Editing a nanobody against a Pseudomonas monooxygenase

The starting design was a nanobody of 114 residues, modelled against helices and strands of an antibiotic biosynthesis monooxygenase from Pseudomonas. All structures and binding effects described here were predicted by computation, and none was measured. Residues are numbered sequentially along each chain, without an antibody numbering scheme.

Target sequence: MTTHHLAYVRACRGRSTQLGAYLRDLQEPVARLPGCLAFNVEPLPGGVWRLQGSWESLAARQRFFTAPLLQEMFSGLLRDGLLGSLECQSDEHG

Starting nanobody: QVQLVETGGGLVQPGGSLRLSCTASGFTQDIITATWYRQAPGKQRELVAVIIGDGGNRNYTDSVRGRFTISRDNTKNMVYLQMNSLKPEDTAVYYCNFNGSGSWGQGTQVTVSS

Computed backbone of the complex, before any changes:
Amino acid sequence: MTTHHLAYVRACRGRSTQLGAYLRDLQEPVARLPGCLAFNVEPLPGGVWRLQGSWESLAARQRFFTAPLLQEMFSGLLRDGLLGSLECQSDEHG
Amino acid sequence: QVQLVETGGGLVQPGGSLRLSCTASGFTQDIITATWYRQAPGKQRELVAVIIGDGGNRNYTDSVRGRFTISRDNTKNMVYLQMNSLKPEDTAVYYCNFNGSGSWGQGTQVTVSS
Repeated sequence: MTTHHLAYVRACRGRSTQLGAYLRDLQEPVARLPGCLAFNVEPLPGGVWRLQGSWESLAARQRFFTAPLLQEMFSGLLRDGLLGSLECQSDEHG
Repeated sequence: QVQLVETGGGLVQPGGSLRLSCTASGFTQDIITATWYRQAPGKQRELVAVIIGDGGNRNYTDSVRGRFTISRDNTKNMVYLQMNSLKPEDTAVYYCNFNGSGSWGQGTQVTVSS
């Protein structure tokens, strides 16, 4: 059952370009994860970045949330003072 | 209808510890992420810790790394922030959030002073 999620990642003031570099670097590795159907990174106004993921199953999406590559990315974001806020949404469309 | 409640703040001496708790009512989505923020007087709210998924992905800002631990109890939809080795610069109102929702609680005051 295909599942989706959205994340809105807001940069700390003045840090959107640096945040974007981290987020764009996720695009290819995440697309290679088992069960990933699509993963897109898009800048929005106000220092916000939208991440959209599509997954073959809920289990595939949940494995992504704890994947080492995602943990390493967040480690960098917080170490470098880039992450202002994080919003996550998912559909439960069956 | 989401209502977030932060508890556990207080007045402590430098080097002390506090454990903050976060609960939510009316939250019907799966919790994907939980975050702790803090806001000191005259400053913007800043993110200090994030937990993603079932608890295996946890990260902190450098100012709190090694001193604070974020955790969650998946059976109770509760999130915690264990704060050790507290410093005066940790003085702030602390807020939690689930999934980055637009709803905020009133926060809990942490004051570190001799």

In CDR1, I32 lay against the target's F65, C88 and S90, and T33 against L86 and C88. N99 of CDR3 formed a backbone hydrogen bond with that same strand at C88. CDR2 faced the target's helices, with V50 on L78 and I52 on F65 and F74, while N57 hydrogen-bonded to the backbone of F65 and R58 and N59 bonded to Q71. From the framework, Y37 met the target's S85, L47 met L78 and L83, and D62 met R79. Each step edited the running best and was compared with it.

The first step, V50W in CDR2, scored far below the starting design. Valine had rested on the target's L78, whereas tryptophan touched S75 and the nanobody adopted a different pose. The indole was probably too large for the space valine had filled.

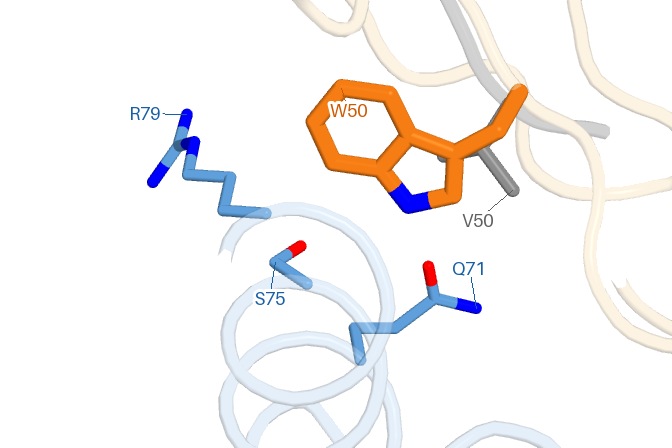
V50W near target Q71, S75 and R79, with the old binder laid onto the new pose, the old side chain gray, the new one orange and target residues blue. Dashes in these pictures mark polar contacts in a single prediction; the text counts only contacts that most of the models share.

T33S+G56I+G100A was predicted to be severely damaging. Serine at 33 kept the target's C88 but lost L86, I56 in CDR2 settled against T66, and A100 in CDR3 only grazed E87. Elsewhere, the binder's Y37 gained a hydrogen bond to the L86 backbone and N59 reached L78, while D62 left R79. Thinner packing on the strand may have contributed, although the edits could not be separated.

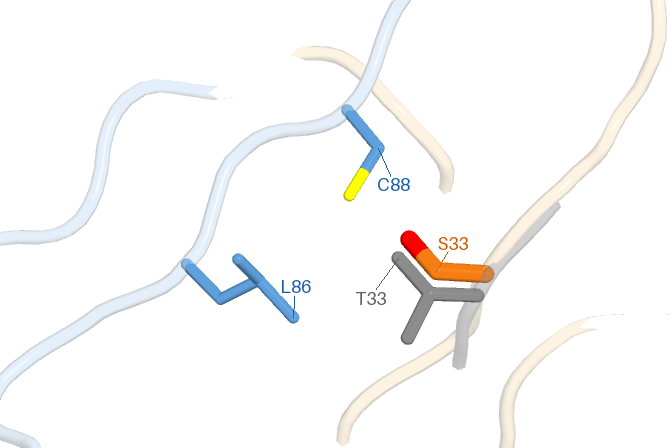
T33S beside target L86 and C88.

On its own, T33M was inferior by the score. Methionine retained the target's L86 and C88 and added E87, but the binder's V50 lost L78. A long side chain on the strand may have eased the nanobody away from the neighboring helix.

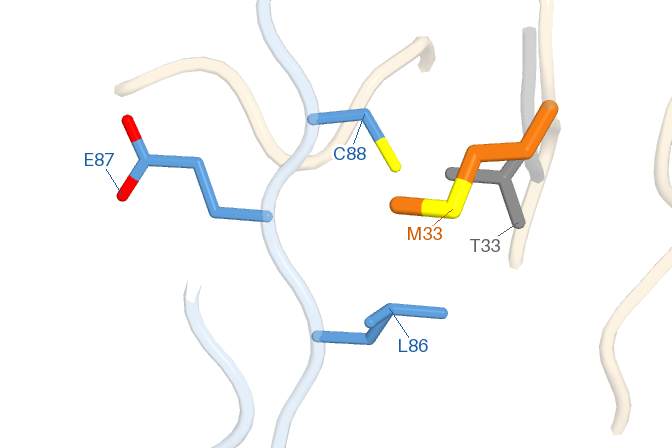
T33M with target L86, E87 and C88.

The next step, D30N+G53S+D54R, scored far below the running best. D30 in CDR1 had held no stable contact, and G53 and D54 in CDR2 had only brushed the target's F65 and T66. The variant could not be placed reliably, so its contacts offered no explanation.

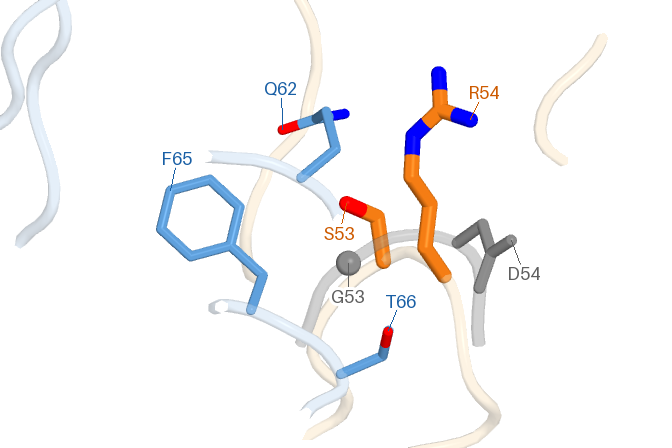
G53S and D54R, laid onto the earlier design's pose, near target Q62, F65 and T66.

G53F+R58I+G100Q was greatly inferior by the score. It put larger side chains on two glycines that had skirted the target, G53 near F65 and G100 near L86 and E87, and replaced a residue whose backbone had bonded to Q71. Crowding was plausible, but the resulting pose was too uncertain to show it.

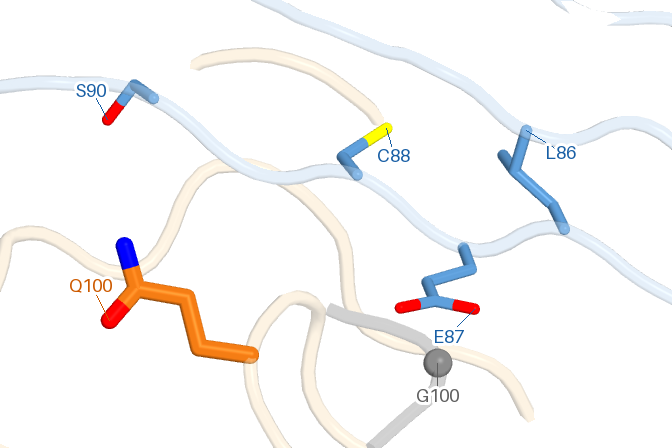
G100Q, laid onto the earlier design's pose, near target L86, E87, C88 and S90.

For D30S+T33S+N99S, the prediction was heavy damage. Position 30 remained free of stable contacts, and S33 scarcely reached the target's L86 and C88. S99 touched C88 and bonded to its backbone, but the earlier backbone-to-backbone pairing was gone. The binder's L47 and V50 both lost L78, although N59 gained it. As in the other variant with serine at 33, weaker hydrophobic packing was a possible cause.

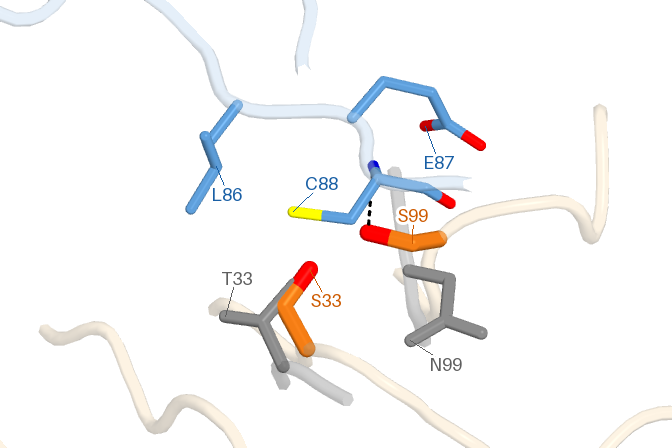
N99S and T33S along target L86, E87 and C88.

N57V, a single edit in CDR2, scored below the running best. Valine kept contact with the target's Q71 and added L70, and the binder's N59 gained a hydrogen bond to Q71. Valine's side chain has no polar group, however, and the bond to the F65 backbone disappeared. That loss apparently outweighed the gains.

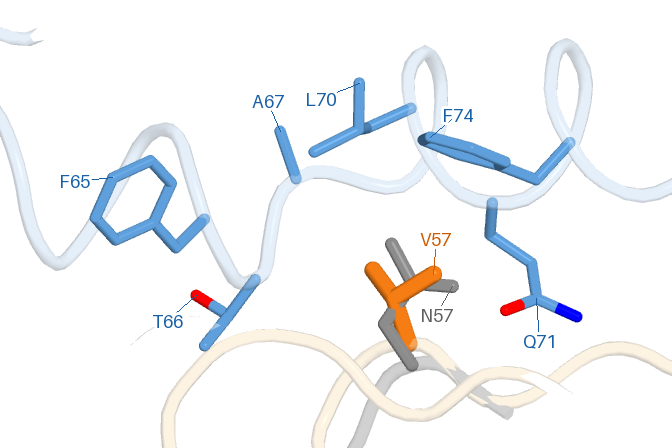
N57V among target F65, L70, Q71 and F74.

G56L+N57L+N99D was predicted to be strongly damaging. It added bulk near the target's T66 and Q71, removed the amide that had bonded to F65, and put a negative charge at the position paired with C88. No dependable pose emerged to distinguish these effects.

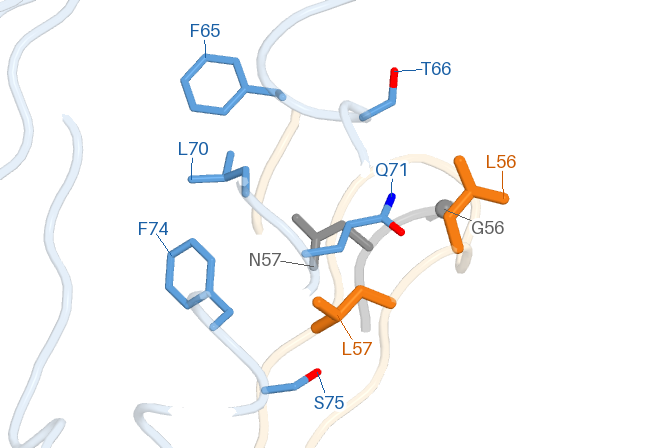
N57L and G56L near target F65, T66, L70 and Q71.

Three aromatic residues entered with I32Y+T33H+N57F, which scored far below the running best. Y32 gave up the target's F65 and S90, bonding to H5 and touching R61, C88 and Q89. H33 bonded to the backbone of L86 and C88, and F57 lay among F65, L70, Q71 and F74 without asparagine's hydrogen bond. The binder's V50 moved from L78 to F74, which I52 lost. The rings made new contacts, but seemingly at the expense of the original fit.

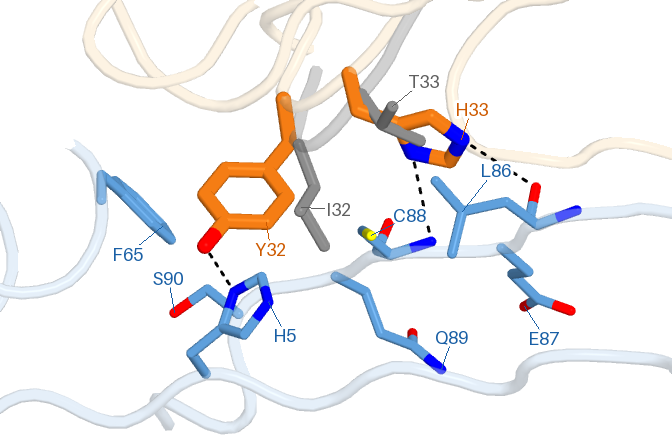
I32Y and T33H, with the old binder laid onto the new pose, near target H5, F65, L86 and C88.

I32L+T33V+D54G was superior by the score and became the running best. Leucine retained the target's F65, C88 and S90 and also reached Q89. Valine, shaped like threonine but with a methyl in place of the hydroxyl, kept L86 and C88, while G54 lost aspartate's marginal contact with T66. A better hydrophobic match to the strand was a reasonable inference, though no edit could be credited alone.

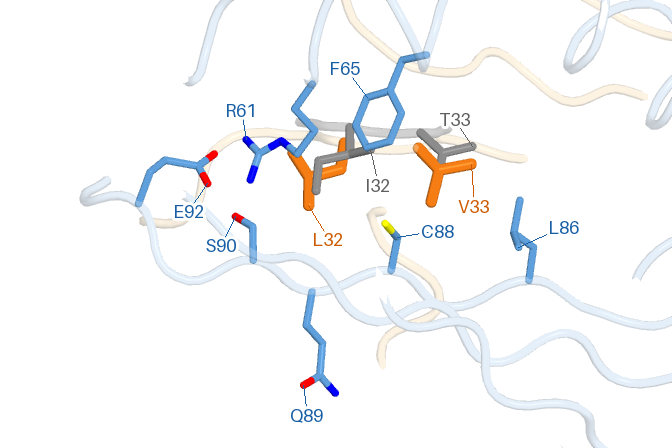
I32L and T33V against target F65, L86, C88, Q89 and S90.

On this new background, Q29S+V33L+N99H proved far inferior by the score. Q29 in CDR1 had only skimmed the target's G94, whereas V33 and N99 had both held the strand at C88. Enlarging both might have crowded that strand, but the variant had no trustworthy placement from which to judge.

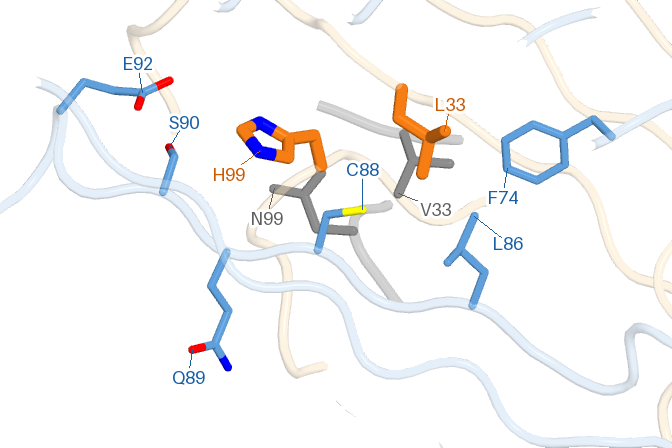
V33L and N99H near target L86, C88, Q89 and S90.

G102S in CDR3 was predicted to be tolerated, with essentially no change, and was not carried forward. Neither glycine nor serine made a lasting contact with the target, so the added hydroxyl presumably had little to affect.

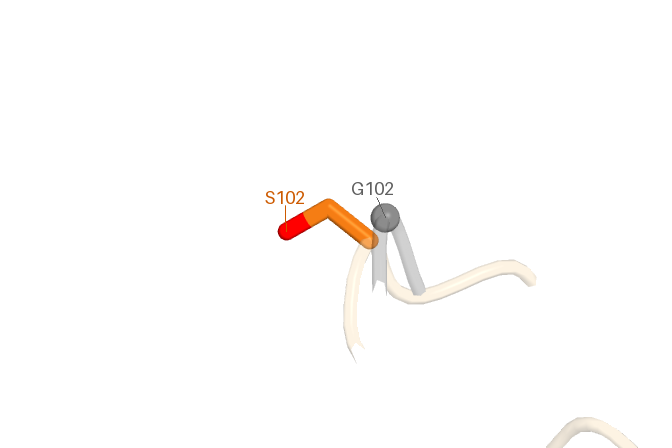
G102S, with no target residue close enough to be drawn.

N59Q in CDR2 scored about level with the running best, which stayed in place. The longer amide kept the bond to the target's Q71 backbone and the contacts with F74 and S75, adding a bond to the S75 backbone and a contact with L78. The binder's N57 reached T66 and its T61 reached L78, but V50 lost L78. Gains and losses appeared to cancel.

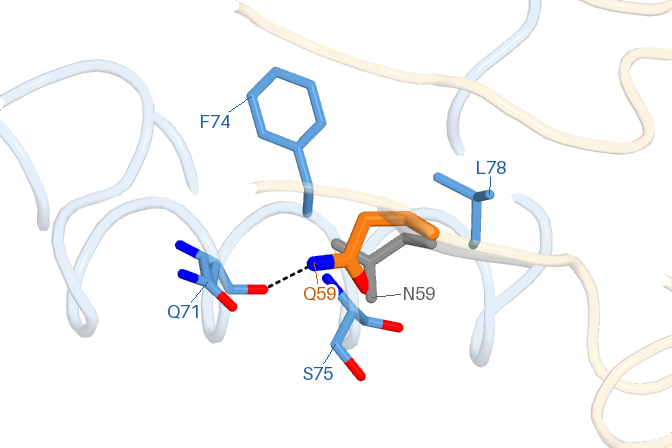
N59Q beside target Q71, F74, S75 and L78.

D30E in CDR1 was predicted to be advantageous and was adopted as the running best. In the preceding design, D30 had formed a backbone hydrogen bond with the target's G94 but sat close to the like charge of E92. Glutamate, longer by one methylene, formed a salt bridge with the target's R61 instead. Exchanging repulsion for attraction probably more than repaid the lost backbone bond.

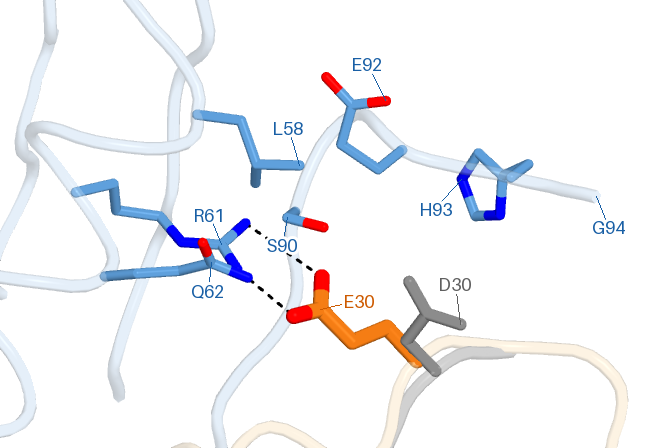
D30E with target R61, E92 and G94.

T28F+G56I+N57V scored below this design. F28 in CDR1 found no steady partner, where threonine had grazed the target's G94. I56 lay against T66, and V57 touched T66, L70 and Q71 but again lacked the bond to F65. Since N57V alone had been damaging earlier, it may have accounted for much of the decline.

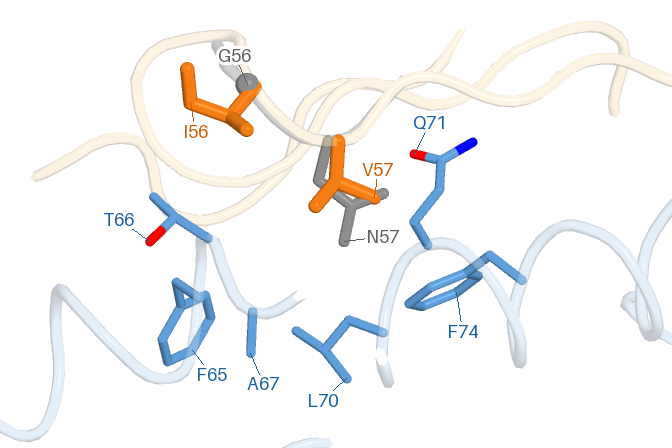
N57V and G56I near target F65, T66, L70 and Q71.

With L32Y+G53S+N59S, the design fell far below the running best. Y32 bonded to the target's R61 and S90 and kept F65, but left C88 and Q89. S53 gained a bond to the target's Q62. S59 still bonded to Q71, though no longer to its backbone, and exchanged S75 for L78. The new polar contacts may have been poor compensation for lost strand packing and the lost bond to the helix backbone.

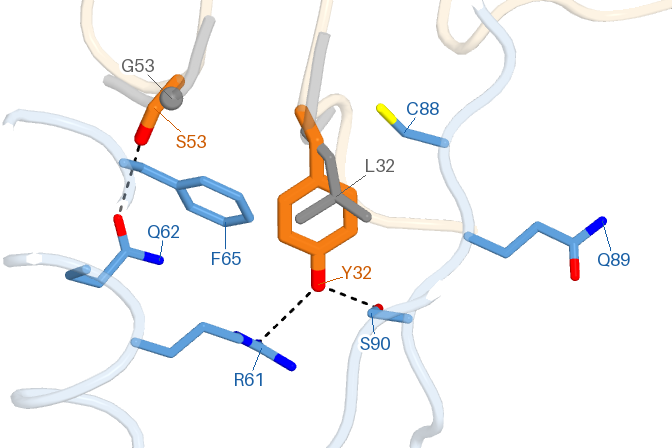
L32Y and G53S near target R61, Q62, F65 and S90.

N57L by itself was inferior by the score. Leucine touched the target's T66, L70 and Q71, and the binder's N59 gained bonds to Q71 and the S75 backbone. Yet the bond to F65 was again absent. Because leucine is close to asparagine in size, the result pointed to polarity as the missing property.

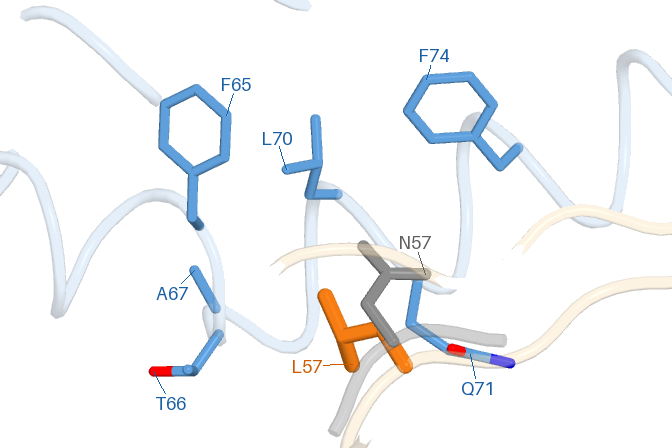
N57L among target F65, T66, L70 and Q71.

N57W was predicted to be severely damaging. Tryptophan lay against the target's T66, P68 and Q71 without bonding to F65. The binder's L32 lost S90, D62 lost R79, and N59 lost F74 while gaining L78 and a bond to S75. These scattered changes suggested that the large ring disturbed the wider interface as well as forfeiting the hydrogen bond.

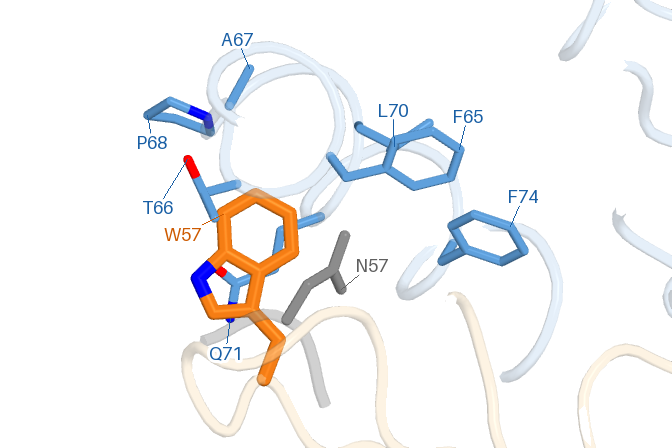
N57W near target F65, T66, P68 and Q71.

The best design overall carried D30E+I32L+T33V+D54G. It scored far above the starting design, and its interface was predicted with confidence.

Final nanobody: QVQLVETGGGLVQPGGSLRLSCTASGFTQEILVATWYRQAPGKQRELVAVIIGGGGNRNYTDSVRGRFTISRDNTKNMVYLQMNSLKPEDTAVYYCNFNGSGSWGQGTQVTVSS

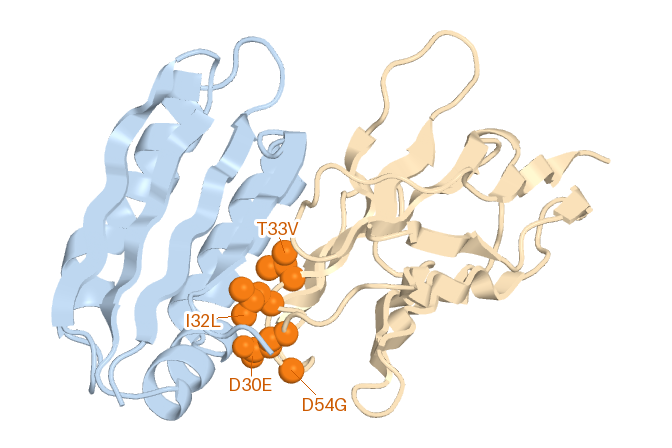
The final complex, with the target pale blue, the binder pale orange and the side chains that differ from the start as orange spheres.

The predictions favored a binder that held the target's strand and helices together. On the strand from L86 to S90, they favored modest aliphatic side chains, leucine at binder position 32 and valine at 33, alongside the backbone pairing of N99 with C88. At position 30 they favored glutamate, an acid long enough to reach the target's R61. On the helices, the binder's L47, V50 and I52 supplied hydrophobic cover for L78, F65 and F74. Position 57 was best served by asparagine bonding to the F65 backbone, and position 59 accepted either amide for bonding to the backbone of Q71.

The predictions disfavored tryptophan at binder position 50, methionine at 33 and hydrophobic replacements at 57, and suggested keeping acids away from the target's E92. Tyrosine at 32, serine at 33, replacements of N99 and larger residues at glycines 53, 56 and 100 appeared only in poorly scoring combinations, so the case against each was less certain. Additional contacts were not predicted to help when they displaced the packing and backbone hydrogen bonds already in place.